The target is a Roadblock/LAMTOR2 domain-containing protein from Nitrososphaerota.

Target sequence: MVKTPADKWKDTVIKYRKQCQSILKISNSVRYAGVVNAYGRTLTGMVKPNLKPLLKSEQVKNEFFIISTLMSLRKETVSTVGKLEHVILQHQKVTIVILQKNNVTFYVSIDRKEKGLEKIIASIKKVI

Starting nanobody (VHH), numbered sequentially along the chain: DVQLVESGGGLVQPGGSLRLSCAASGRIPIINGMGWFRQAPGKEREFIGAIDWYLGTTYYALSEKGRFTISRDNSKNTLYLQMNSLRPEDTAVYYCAASDVVAYREDYYDYWGQGTLVTVSS

Every structure and binding outcome here was computed, and none was measured.

## Design 1: D107I

D107I replaced an aspartate in the binder's CDR3 loop that rested against target P53. The prediction flagged a possible affinity loss, so the starting nanobody remained the parent sequence. The variant could not be placed reliably on the target, leaving the cause unclear.

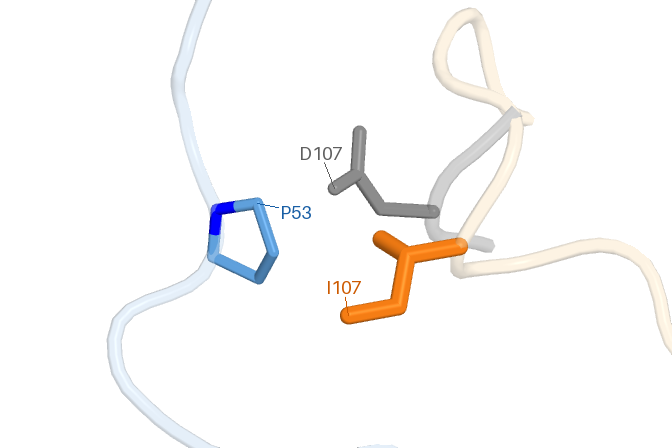
D107I beside target P53, with the old side chain in gray, the new one in orange and the target's residues in blue. Dashes in these pictures mark polar contacts in a single prediction; the discussion ignores those that don't recur across predictions.

## Design 2: R105I+Y108M

Binder R105 lay against target N50, L51 and K52, while binder Y108 touched target V47 and P53 and hydrogen-bonded to the L51 backbone. Modeling suggested that, with R105I+Y108M, the binder lost affinity, and neither substitution was kept. No dependable complex emerged, and this design alone could not separate their effects.

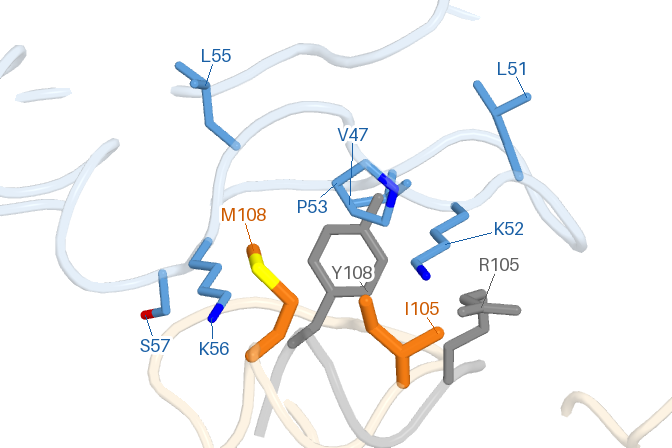
R105I+Y108M near target V47, L51, K52 and P53.

## Design 3: Y108M

Y108M on its own removed the same tyrosine from beside target V47, L51 and P53. Under this variant, interaction was predicted to be strongly disfavoured, and the parent sequence stood. The binding geometry was uncertain, but a flexible methionine may be a poor replacement for a broad ring. The larger loss than in design 2 hints that R105I had softened the damage.

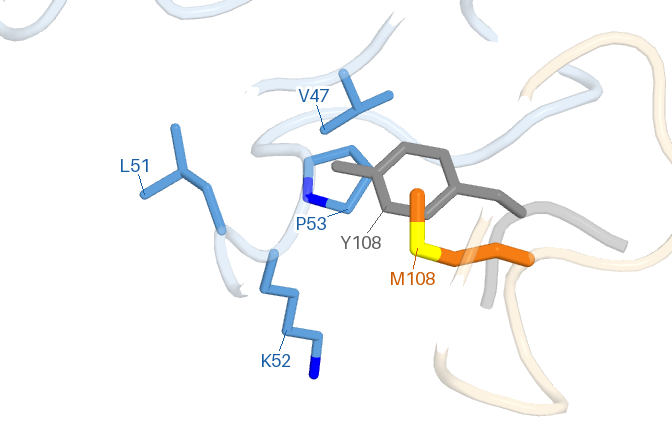
Y108M with target V47, L51, K52 and P53.

## Design 4: L55N+V101A

Binder L55, in CDR2, contacted I14 on a target helix, and binder V101, in CDR3, met target strand residues Y32 and G45. L55N+V101A was flagged for a large predicted affinity loss and was dropped. No trustworthy arrangement was found. Both substitutions reduce nonpolar surface, which may have mattered, though neither can be blamed individually.

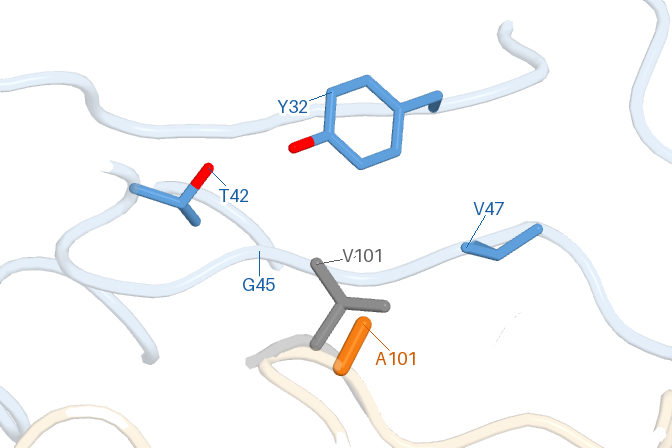
V101A laid onto the parent's pose, with target Y32, T42, G45 and V47.

## Design 5: Y108T

Y108T put a small, branched residue where the binder's tyrosine had reached target V47, P53 and the L51 backbone. Modeled affinity fell sharply, leaving the parent sequence unchanged. The new contacts could not be established. Threonine keeps a hydroxyl group, but is probably too short to cover the same surface.

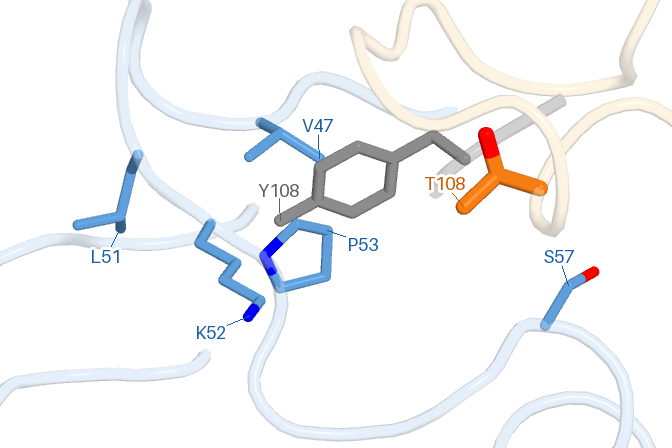
Y108T near target V47, L51, P53 and S57.

## Design 6: Y104F+Y108W

Y104F+Y108W exchanged two binder tyrosines for other aromatics. Y104 had touched target P49, and Y108 had touched target V47, L51 and P53. Interaction was predicted to be favoured, and this design became the parent sequence.

Binder F104 stayed against target P49. Binder W108 lacked the tyrosine's hydrogen bond, but kept target V47 and P53 and added Y32. Elsewhere, binder Y59 met target M46. Broader nonpolar contact plausibly helped, although the credit cannot be divided between the substitutions.

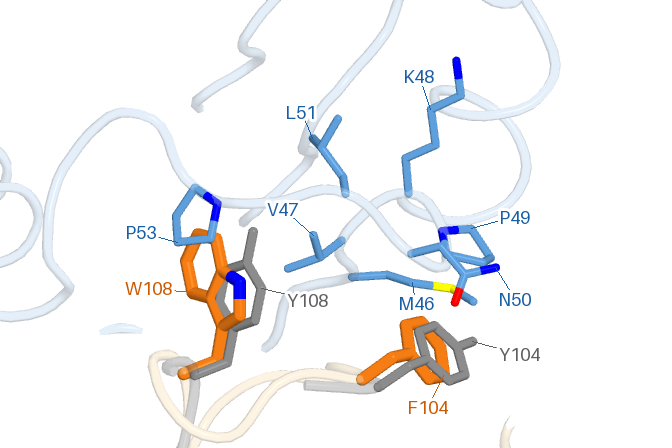
Y104F+Y108W along target V47, P49, L51 and P53.

## Design 7: R105S+W108I

In the new parent, binder R105 touched target L51 and K52, bringing two positive charges close together, and binder W108 covered target Y32, V47 and P53. The prediction flagged a possible affinity gain for R105S+W108I, and both substitutions were carried forward.

Both new residues contacted target P53, which binder D107 no longer touched. Binder L55, Y59 and L62 gained contacts with target K18, P49 and N50, respectively. Relief of charge repulsion may have outweighed the smaller footprint of isoleucine.

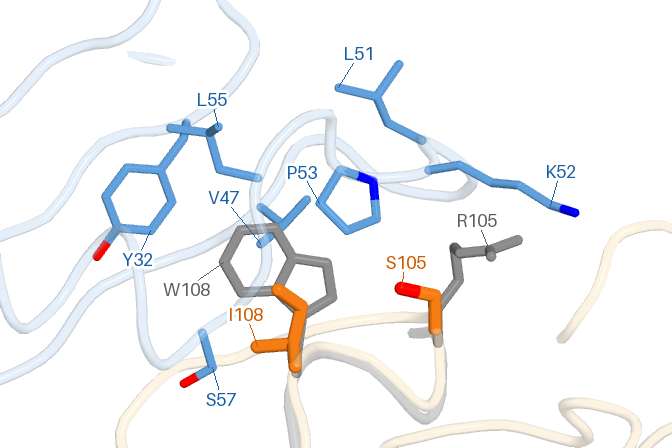
R105S+W108I with target Y32, V47, K52 and P53.

## Design 8: R27D+Y59Q

Binder R27, in CDR1, sat near the like charge of target R41, while binder Y59, in CDR2, lay across target M46 and P49. Modeling suggested that R27D+Y59Q cost a great deal of affinity, and the pair was discarded.

Binder D27 only grazed target R41, so reversing the charge produced no salt bridge. Binder Q59 kept target P49 but lost M46. That lost packing is a plausible cause, though R27D may also have contributed.

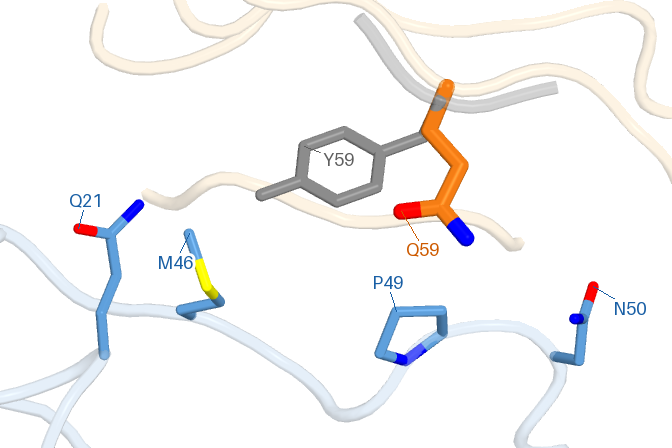
Y59Q with target Q21, M46, P49 and N50.

## Design 9: F104M

F104M replaced the binder ring lying along target V47, K48 and P49. Under this variant, binding was expected to be much weaker, so F104 stayed. The model gave no reliable placement, but methionine is also hydrophobic, which suggests that the ring's flat, rigid shape mattered.

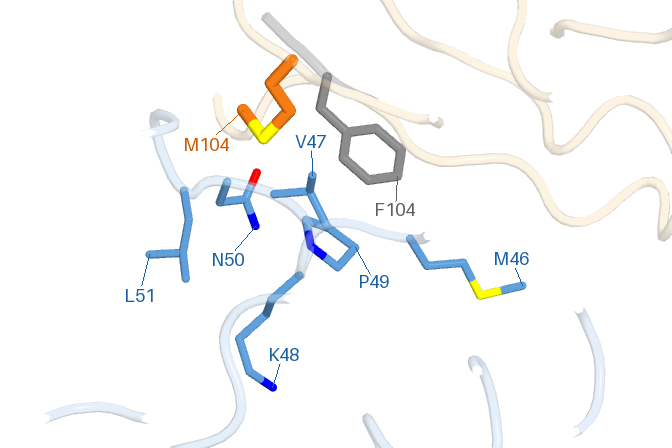
F104M beside the target stretch from M46 to L51.

## Design 10: Y59L

Y59L changed only the binder tyrosine spanning target M46 and P49. It drew a flag for a large predicted affinity loss and was not kept. Where the variant would sit remained unresolved. Together with design 8, the result suggests that this patch suits an aromatic ring better than a smaller side chain, polar or not.

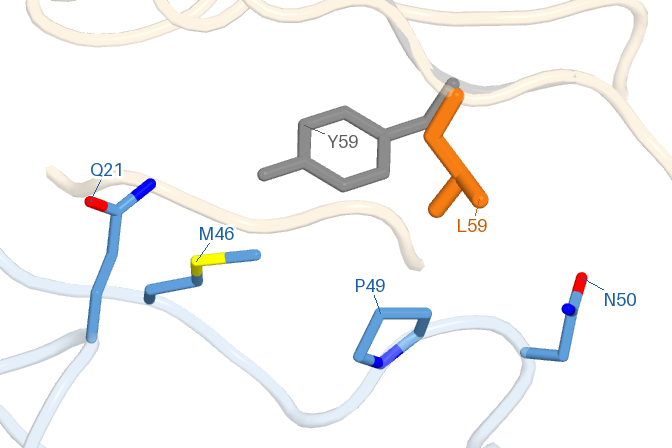
Y59L laid onto the parent's pose, with target Q21, M46, P49 and N50.

## Design 11: F104S

F104S swapped the binder ring on target V47, K48 and P49 for a small polar group. In the model, the binder lost much of its affinity, and the parent sequence was retained.

Binder S104 hydrogen-bonded to the target N50 backbone, but the ring's packing disappeared, as did a salt bridge between binder D100 and target K61. The new bond apparently could not repay those losses.

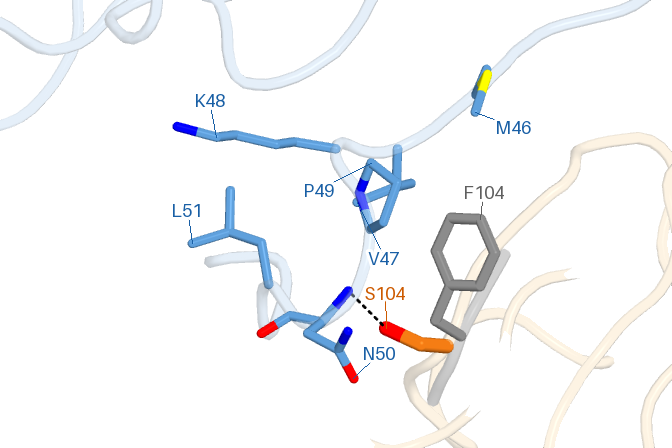
F104S with target V47, K48, P49 and N50.

## Design 12: V101F

V101F introduced an aromatic ring where the binder's valine met target Y32 and G45. Interaction was predicted to be strongly disfavoured, and the substitution was dropped. Without a credible model of the complex, there were no contacts to explain the result.

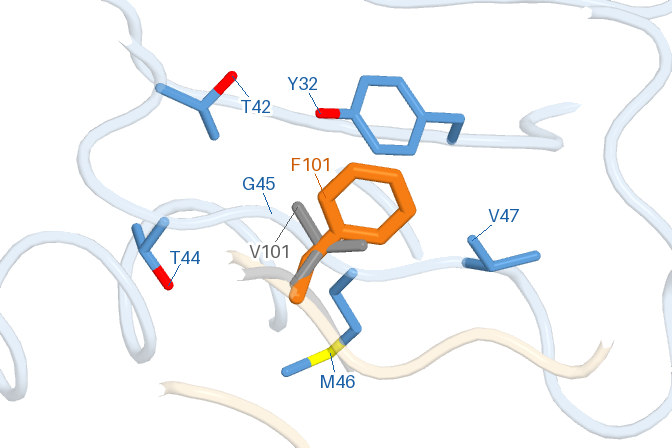
V101F near target Y32, T42, G45 and M46.

## Design 13: I108W

Binder I108 touched only target P53, and I108W returned tryptophan to that position, now alongside S105. The prediction flagged a possible affinity gain, making this the parent sequence.

Binder W108 spread across target Y32, V47, P53, S57 and V60 and hydrogen-bonded to the backbone of target L55. That reach probably outweighed the loss of a hydrogen bond from binder D110 to target S57. This design differed from design 6 only by R105S, so the serine appears to have driven the gain in design 7, masking a cost from W108I.

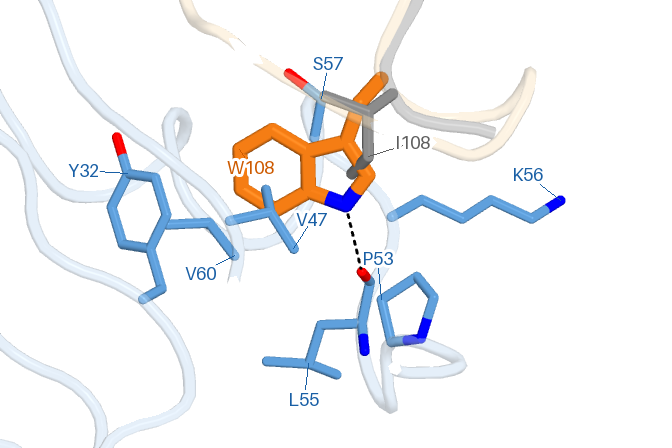
I108W among target Y32, V47, P53, L55, S57 and V60.

## Design 14: V102T+D110S

Binder V102 touched target R17 and M46 and paired its backbone with those of target G45 and V47. Binder D110 formed a salt bridge with target K61. Modeling suggested a steep affinity loss upon V102T+D110S, and neither was adopted.

Binder T102 preserved the backbone pairing but traded valine's packing for a hydrogen bond to target R17, while binder S110 made no lasting contact. Binder Y54 gained contact with target R17, and binder F104 lost contact with target M46. The missing salt bridge, the reduced packing or both could be responsible.

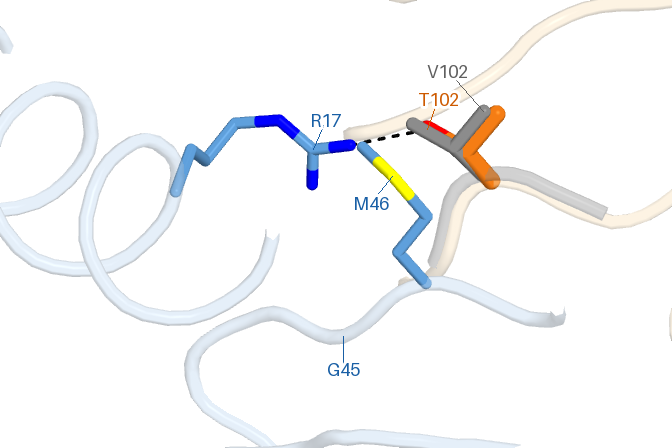
V102T with target R17, G45 and M46.

## Design 15: V101W

V101W placed the largest aromatic side chain where the binder's valine contacted target Y32 and G45. Under this variant, interaction was predicted to be favoured, and the substitution was kept.

Binder W101 lay across target Y32, A33, G34, T42, G45 and M46. Binder F104 exchanged target M46 for N50, binder S105 reached target K52, and the binder's D107 backbone hydrogen-bonded to target S57. Glycines leave a strand surface exposed, which may suit a broad indole ring. Since phenylalanine fared poorly here, aromatic character alone cannot explain the gain.

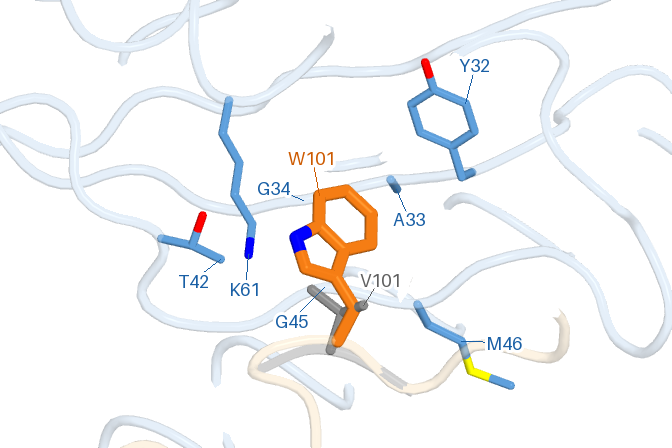
V101W with target Y32, A33, G34, T42, G45 and M46.

## What this target wants from a binder

Design 15 was the best overall, with far better predicted binding than the start. It carried V101W+Y104F+R105S+Y108W.

Final sequence: DVQLVESGGGLVQPGGSLRLSCAASGRIPIINGMGWFRQAPGKEREFIGAIDWYLGTTYYALSEKGRFTISRDNSKNTLYLQMNSLRPEDTAVYYCAASDWVAFSEDWYDYWGQGTLVTVSS

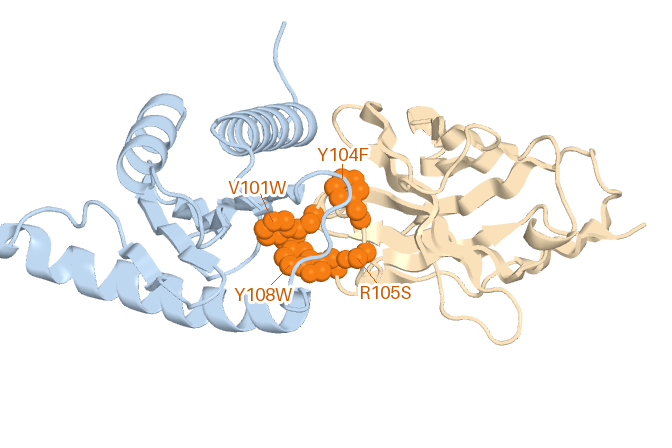
The final complex, with the target in pale blue, the binder in pale orange and the side chains that differ from the start as orange spheres.

The predictions favour aromatic side chains at four binder positions: tryptophan at 101 over the target's strands, tryptophan at 108 between target Y32, P53 and V60, phenylalanine at 104 along target V47 to N50, and tyrosine at 59 against target M46 and P49. At binder position 105 they prefer a small, neutral serine to arginine, probably because target K52 is close.

They also favour keeping binder V102, whose backbone pairs with target G45 and V47, and binder D110, which joins D100 in salt bridges to target K61, although V102 and D110 were only changed together. Binder N32 hydrogen-bonded to target L43 and T44, binder D52 paired with target R17, and binder Y54 and L55 rested on the helix around target I14, but none of these was tested alone.

The predictions argue against smaller, non-aromatic residues at binder positions 59, 104 and 108, isoleucine at 107 and phenylalanine at 101. Hydrophobicity alone was a poor guide, and the shape of each side chain appeared to matter as well.